A binder for this site has to cover a patch of nonpolar side chains while accommodating the acidic and basic groups around it, which are costly to strip of water without a partner. The target is a DNA-binding helix-turn-helix protein from Anaerococcus, possibly a single domain of it, and the binder is an antibody Fv. All structures and binding effects described here are computed, and none is measured at the bench.

Target sequence: MIVIADNNIRVLRAMKNVSQKELAKAVGVSQQTISTAENTSRMSLTTAKKIADYFDVKIDDIFLNKNTILNVNN

Starting Fv: VH: EVQLVQSGAEVKKPGESLKISCKGSGYNFTKKYIGWVRQMPGKGLEWMGIIDPGLSNTRYSPSFQGQVTISADKSITTAYLQWSSLKASDTAMYYCARASISRLFAFDYWGQGTLVTVSS VL: DIVMTQTPLSSPVTLGQPASISCRSSQSLELLLGYYALSWLQQRPGQPPRLLIYKASERFSGVPDRFSGSGAGTDFTLKISRVEAEDVGVYYCMQSAQYPFTFGGGTKVEIK

This is the structural model for those sequences.
């Protein structure tokens, strides 16, 4: 079974009406760092925490981890 | 304790301007959204628009775009709903309500309402 | 715009009996994967609305457990397991998945 872990960064940006560039500036990383995180879900824990704090959400709200906890990090 | 306290009832004539307020307390005002909801006498709820006070950006329902102005002053934790020229059809109860991204914009706390009566 | 259709329009209920309110949306309310931007509000006579349920099934703080929400996609239900006198009022569903946010037409719950 393939579990595709995606993330909600694009949706959260749309909800707050901010661009990748604006988000990058707000959290103190490059726009490429945001683009990579959004497209691949690869980011440091520090970056994930900064993004979550900016949107006033939990880190779990960034990652689509509701009931698909099995084998997410095999 | 989260509270939204609205300004008092208004009696106005057509063509007059009006600005009503919604003061939030008990939470970080710039971390949450404020929406405005109209309820005409005996009718249901209508979403008018929403503001992010931290970014000062707004979204309006198409039915209210250009008819009202939504604004906020974060220094006094207050949101506003404003008409430049009231119509008799603006007679209604107006509510402010708080929303958050984490609750997917559900309105979790509501003001007590401001009754606006516009009569010729 | 997403149209919210609420049934029934009126629900007279004997005290202590269950009530069930339906809300159907014209398109899916999934905003985050697996989470629906559907909430239920209660408006008692002469009072502002108050939040009961958000994310289709999450009970808001202070809401009695006789209130429950369920559903997914386009079909959602609010249930009151045993109606009490204080539950009289109008109930609204609201979608916040897409601007403009829209409400259902309301369901009046009353004691018969």
């Amino acid at each position: 079974m393939i579990v595709i872990a995606d993330n909600n960064i694009r949706v959260l940006r749309a909800m707050k009406n901010v661009s990748q560039k604006e988000l990058a500036k707000a959290v103190g990383v490059s726009q490429q760092t945001i683009s990579t995180a959004e497209n691949t879900s690869r980011m440091s824990l520090t970056t994930a925490k900064k993004i979550a704090d900016y949107f006033d959400v939990k880190i779990d709200d960034i990652f689509l981890n509701k009931n698909t906890i099995l084998n997410v990090n095999n | 304790e989260v509270q939204l306290v609205q300004s008092g009832a208004e009696v106005k004539k057509p063509g007059e301007s009006l600005k009503i307020s919604c003061k939030g307390s008990g939470y970080n005002f710039t971390k949450k959204y404020i929406g405005w909801v109209r309820q005409m006498p005996g009718k249901g709820l209508e979403w008018m628009g929403i503001i992010d006070p931290g970014l000062s950006n707004t979204r309006y329902s198409p039915s209210f775009q250009g008819q009202v102005t939504i604004s906020a002053d974060k220094s006094i934790t207050t949101a506003y709903l404003q008409w430049s020229s009231l119509k008799a059809s603006d007679t209604a109860m107006y509510y402010c309500a708080r929303a958050s991204i984490s609750r997917l914009f559900a309105f979790d706390y509501w003001g007590q309402g401001t009754l606006v009566t516009v009569s010729s | 715009d997403i149209v919210m259709t609420q049934t029934p329009l009126s629900s007279p209920v004997t005290l202590g009996q269950p009530a069930s309110i339906s809300c159907r949306s014209s398109q899916s309310l999934e905003l985050l994967l697996g989470y629906y931007a559907l909430s239920w509000l209660q408006q008692r006579p002469g009072q502002p609305p108050r939040l009961l349920i958000y994310k289709a099934s999450e009970r808001f703080s202070g809401v009695p457990d006789r209130f429950s929400g369920s559903g997914a996609g386009t079909d959602f239900t609010l249930k009151i397991s045993r109606v009490e006198a204080e539950d009289v009022g109008v109930y609204y569903c609201m979608q916040s998945a897409q601007y403009p946010f829209t409400f259902g037409g309301g369901t009046k719950v009353e004691i018969k």

Numbering is sequential along each chain and follows no antibody scheme. H: and L: mark the heavy and light chains, and target residues have no prefix.

In the starting model, H:Ile101, H:Phe105 and L:Leu31 converge on Met15. Beside it, Lys16 forms a salt bridge with H:Asp52 and rests against H:Leu55, while Asp56 pairs with H:Lys32. Each trial is built on, and compared with, the best design so far, called the reference.

The first trial, H:Tyr33→Phe, is predicted to bind more tightly. The CDR-H1 tyrosine only grazes Met15 and Lys16, whereas phenylalanine settles against Lys16. Losing the hydroxyl may suit the ring to the lysine's hydrocarbon stem. The swap is carried forward.

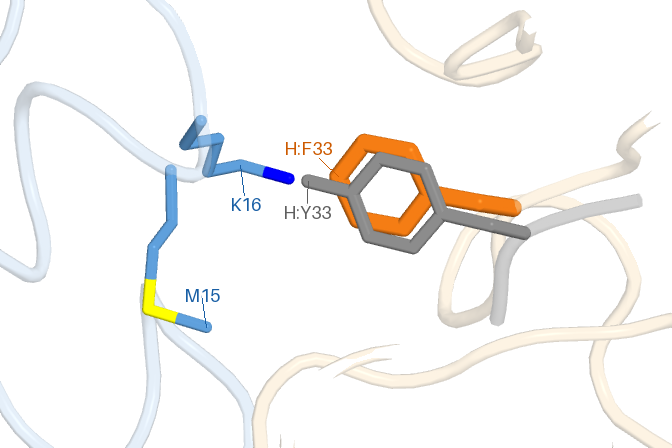
H:Tyr33→Phe is shown beside Met15 and Lys16, with the old side chain gray, the new one orange and target residues blue. The close-ups each come from a single predicted structure, whose polar contacts are dashed; the text counts only contacts that most of the models share.

L:Leu32→Met, in CDR-L1, is expected to enhance affinity and also enters the reference. Leucine lies against Asn8 and Val11, and in this model methionine retains only Asn8. Its flexible chain may fit more easily, but the contacts do not explain the gain.

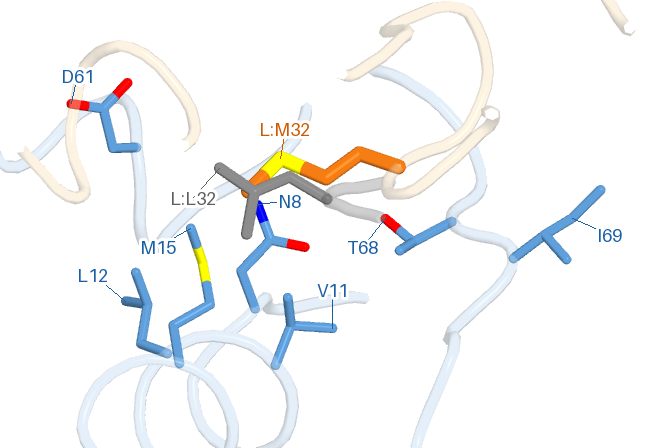
L:Leu32→Met is shown with target residues including Asn8, Val11, Leu12 and Met15.

With H:Arg103→Met, the modelled interaction is essentially unchanged. Neither side chain at this CDR-H3 position engages the target consistently, which probably explains why the charge is dispensable. Arginine stays.

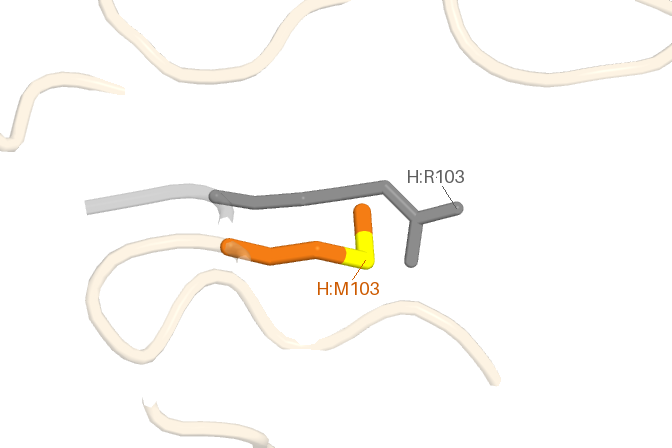
H:Arg103→Met has no target residue near enough to be drawn.

The H:Lys31→Asp variant is predicted to bind much more weakly and is set aside. This CDR-H1 lysine hydrogen-bonds to the backbone of Asp53 and leans on Asp56; with aspartate, the complex cannot be placed reliably. A carboxylate would plausibly lose the hydrogen bond and be repelled by both acidic neighbours.

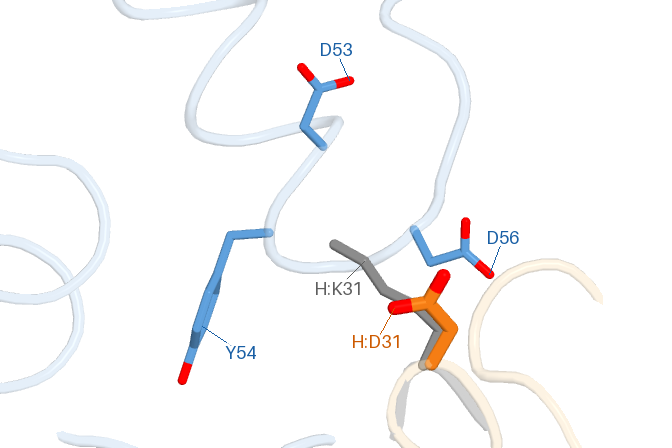
H:Lys31→Asp is overlaid on the reference pose near Asp53, Tyr54 and Asp56.

H:Phe33→Trp is expected to reduce affinity, so phenylalanine remains. In this comparison the phenyl ring only brushes Met15 and Lys16, suggesting that its packing is borderline, while tryptophan sits against Lys16. Contact with the lysine is therefore not sufficient, and the larger ring may be harder to house among the surrounding loops.

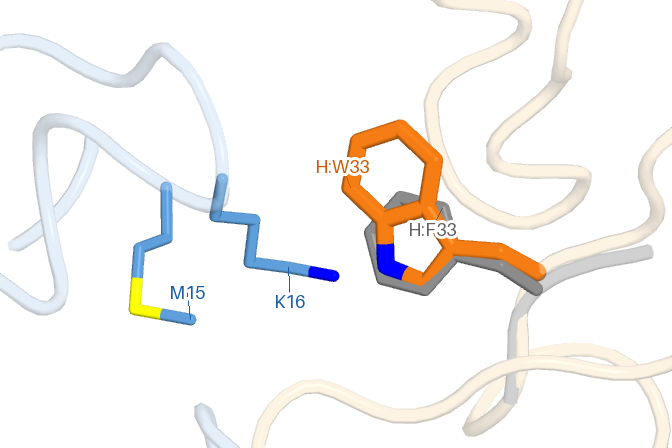
H:Phe33→Trp is shown beside Met15 and Lys16.

Predicted binding holds steady after L:Leu38→Val, and the swap is not kept. Neither residue at this CDR-L1 position has a persistent target contact, and the antibody appears to tolerate the smaller side chain.

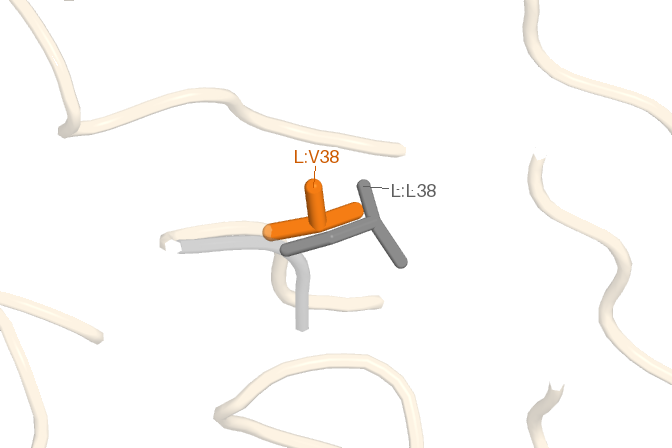
L:Leu38→Val appears with no target residue in drawing range.

On making H:Phe105→Ala, the modelled interaction gets much weaker. The CDR-H3 ring lies against Met15, and the alanine variant yields no dependable bound arrangement. Aromatic rings pair well with the polarizable thioether of methionine, and a methyl group probably leaves that space unfilled. Phenylalanine is retained.

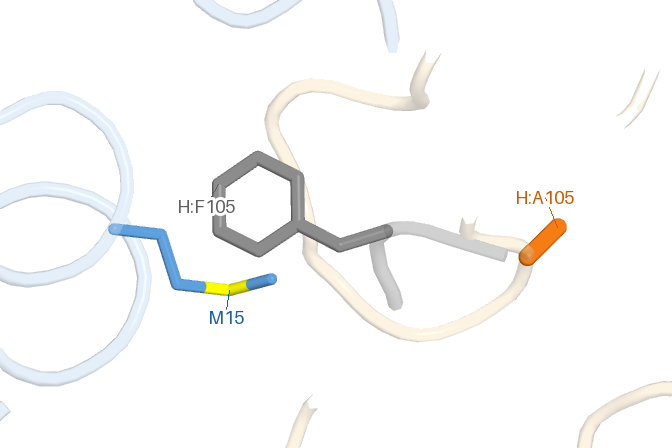
H:Phe105→Ala is superimposed on the reference pose next to Met15.

H:Leu55→Tyr, in CDR-H2, is expected to reduce affinity sharply and is dropped. Leucine rests on Lys16, whereas tyrosine meets Val18 and Tyr54 and hydrogen-bonds to the latter. The new contacts apparently do not repay the loss of an aliphatic cover for Lys16, which may shelter its salt bridge to H:Asp52.

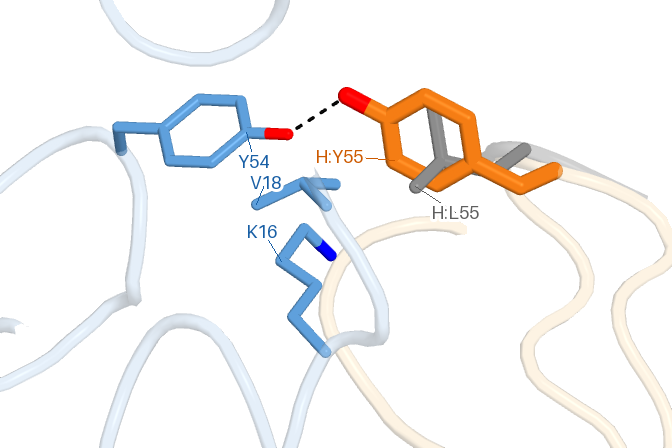
H:Leu55→Tyr is shown with Lys16, Val18 and Tyr54.

H:Asn57→Asp leaves the predicted affinity about where it is. The CDR-H2 asparagine skims Lys16 and Asn17, while aspartate lies against Asn17 and hydrogen-bonds to it. H:Arg59 also gains a hydrogen bond to Asn17, and L:Met32 reaches Val11. The added polar bonds may merely replace bonds to water. The reference stands.

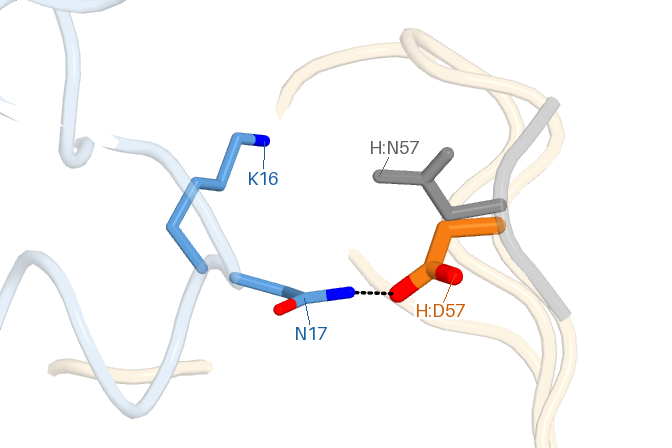
H:Asn57→Asp is shown beside Lys16 and Asn17.

With L:Leu33→Arg, the Fv is predicted to bind more weakly. This CDR-L1 leucine touches Leu64 in the starting model but has no lasting contact in the reference. Arginine forms a salt bridge with Asp6 and meets Leu64, and L:Met32 again picks up Val11. However, the arginine also comes close to Lys66, and repulsion between the two positive charges may outweigh those gains. The swap is discarded.

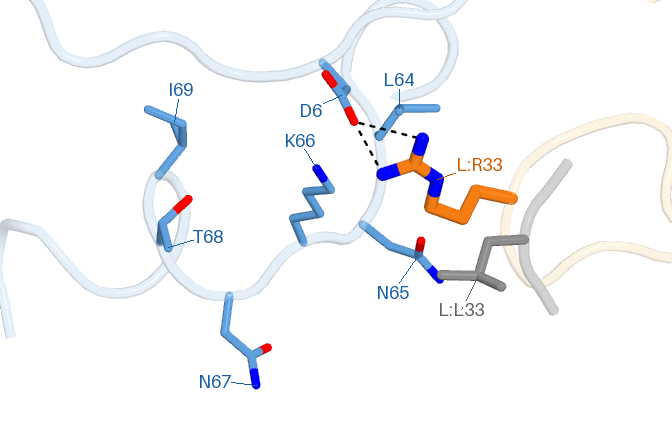
L:Leu33→Arg is shown with target residues including Asp6, Leu64 and Lys66.

The modelled interaction gets far weaker with L:Tyr99→Leu, so tyrosine stays. This CDR-L3 ring makes only glancing contact with Met15, yet the leucine variant cannot be positioned with confidence. So light a contact does not explain the loss; the ring may instead brace neighbouring loops.

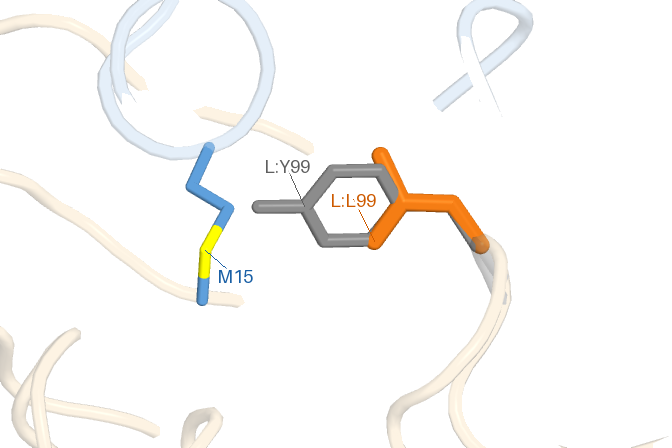
L:Tyr99→Leu is overlaid on the reference pose beside Met15.

The paired swap H:Asn57→Arg/L:Leu33→Pro is expected to enhance affinity, and both changes join the reference. Where asparagine hardly reaches the target, arginine hydrogen-bonds to the backbone of Asn17 and forms a salt bridge with Glu22. Proline, replacing an unengaged leucine, just brushes Asn8 and Leu64, and L:Met32 adds contact with Val11. The arginine contacts are the more conspicuous, but this trial cannot divide the credit.

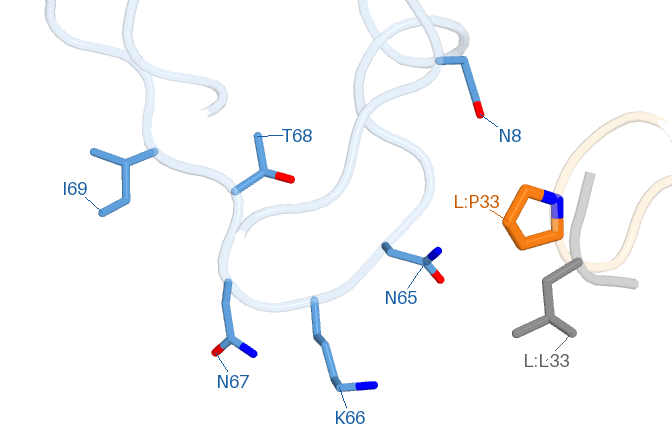
L:Leu33→Pro is shown with Asn8 and the stretch from Asn65 to Ile69.

The H:Ile101→Trp/L:Met32→Val variant is predicted to bind far more weakly and is not pursued. In the reference, the CDR-H3 isoleucine fits against Met15, Lys16 and Val57, and the methionine now spans Asn8, Val11 and Leu12. The variant has no reliable binding geometry. Tryptophan may be too bulky, valine too short, or both, and neither swap can be blamed alone.

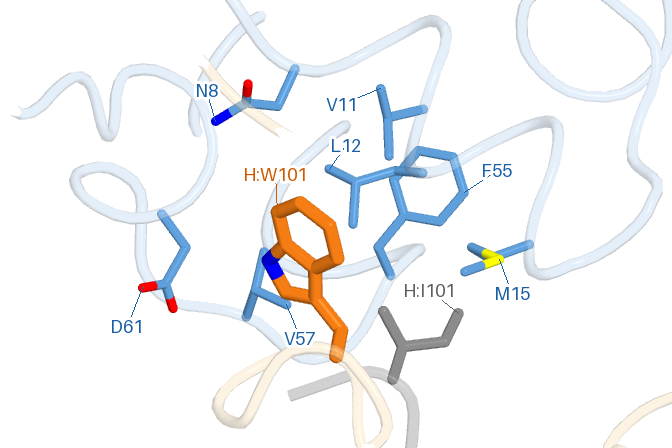
H:Ile101→Trp is shown with target residues including Leu12, Met15, Phe55 and Val57.

H:Arg57→Met is expected to reduce affinity greatly, and arginine is kept. Methionine loses both the Asn17 backbone hydrogen bond and the Glu22 salt bridge, merely grazing Lys16 and Asn17. Because L:Pro33 is present in both designs, this comparison does isolate position 57. Together with the neutral aspartate result, it suggests that long reach combined with a positive, hydrogen-bonding tip is what helps here.

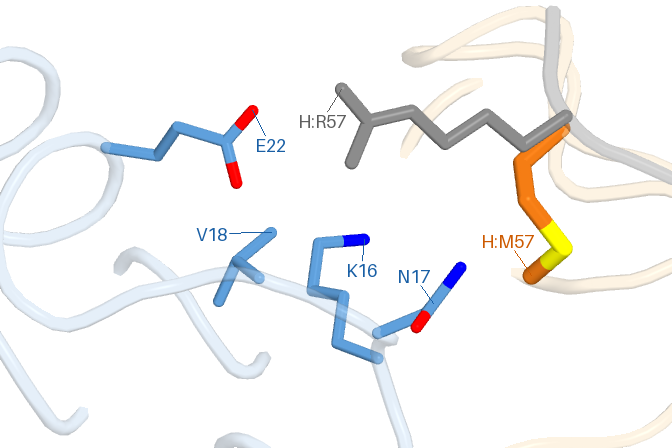
H:Arg57→Met is shown with Lys16, Asn17, Val18 and Glu22.

After H:Phe33→Gln, the modelled interaction gets weaker, and the reference is unchanged. The ring's packing against Lys16 dwindles to a light touch, and a firmer contact between H:Leu104 and Met15 does not make up for it. With tyrosine and tryptophan also behind phenylalanine, the position seems to prefer a nonpolar ring of moderate size.

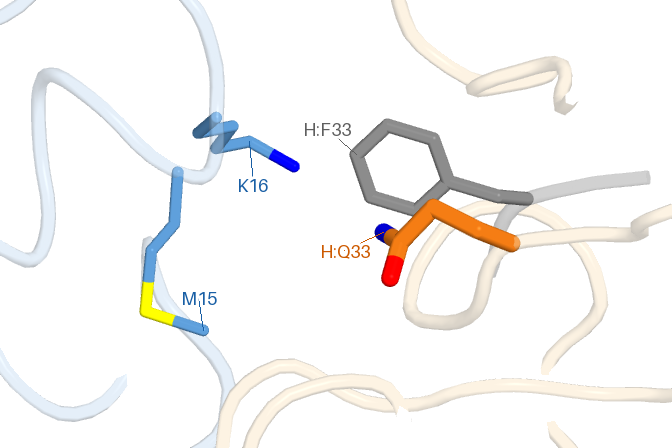
H:Phe33→Gln is shown next to Met15 and Lys16.

H:Leu104→Tyr makes no appreciable difference to predicted binding and is not adopted. Both side chains only skirt Met15, so this CDR-H3 position probably lies at the rim, where there is room for a ring but little to gain from it.

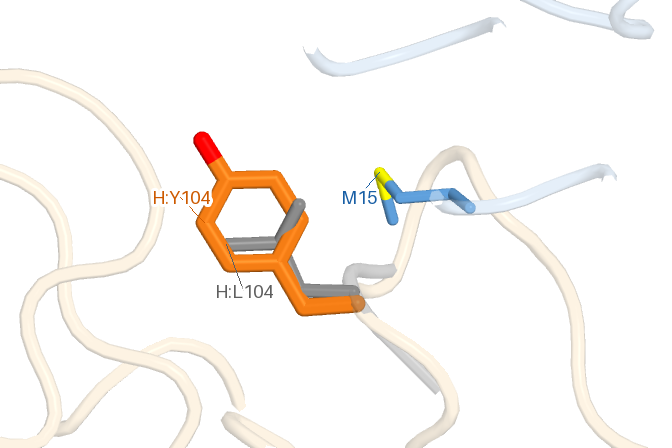
H:Leu104→Tyr is shown beside Met15.

With H:Ile101→Asp, the antibody is predicted to bind much more weakly. Isoleucine contacts Met15, Lys16 and Val57, whereas the aspartate variant gives no trustworthy placement. Burying a carboxylate on this largely nonpolar surface probably costs more than nearby Lys16 could repay. Isoleucine remains.

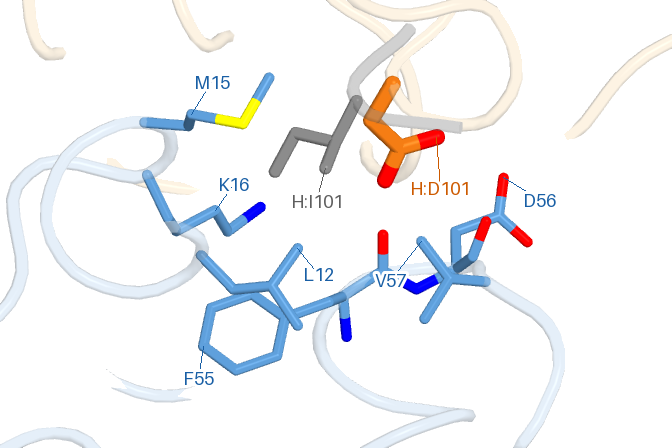
H:Ile101→Asp is overlaid on the reference pose among Leu12, Met15, Lys16, Phe55, Asp56 and Val57.

The best design overall carries H:Tyr33→Phe/H:Asn57→Arg/L:Leu32→Met/L:Leu33→Pro. It is predicted to bind much more tightly than the starting Fv, although its modelled interface is only moderately certain.

Final Fv: VH: EVQLVQSGAEVKKPGESLKISCKGSGYNFTKKFIGWVRQMPGKGLEWMGIIDPGLSRTRYSPSFQGQVTISADKSITTAYLQWSSLKASDTAMYYCARASISRLFAFDYWGQGTLVTVSS VL: DIVMTQTPLSSPVTLGQPASISCRSSQSLELMPGYYALSWLQQRPGQPPRLLIYKASERFSGVPDRFSGSGAGTDFTLKISRVEAEDVGVYYCMQSAQYPFTFGGGTKVEIK

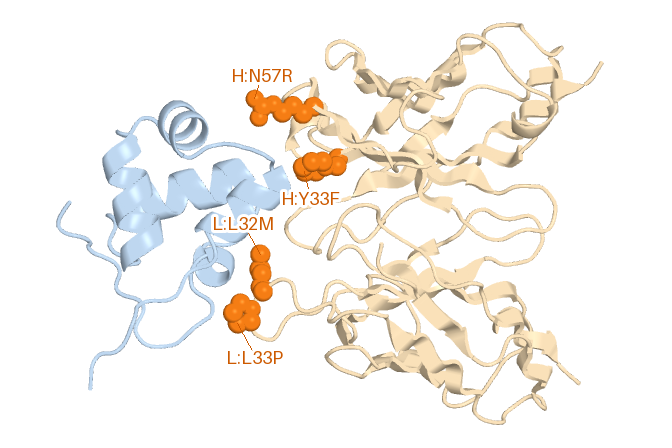
The final complex is shown with the target pale blue, the binder pale orange and the side chains that differ from the start as orange spheres.

For this target, the predictions favor a nonpolar core around Met15, built from a branched aliphatic side chain at H:101, an aromatic ring at H:105 and leucine at L:31. Tyrosine is preferred to leucine at L:99 despite its light contact, and methionine at L:32 extends the cover over Asn8, Val11 and Leu12. Lys16 is best served by phenylalanine at H:33 and leucine at H:55, alongside its salt bridge to H:Asp52. At the acidic edges, the models favor positive side chains: H:Lys31 and H:Lys32 toward Asp53 and Asp56, and H:Arg57 toward Glu22 and the Asn17 backbone. The roles of L:Leu31, H:Lys32 and H:Asp52, like that of H:Ser102 against Val57, rest on modelled contacts alone.

The predictions disfavor acidic residues at H:31 or H:101, truncation of H:105, tyrosine at H:55, larger or more polar residues at H:33, a nonpolar replacement for H:Arg57, and positive charge near Lys66. The swaps tried at H:103, H:104 and L:38 make little difference, and added contacts alone are no guarantee of tighter predicted binding.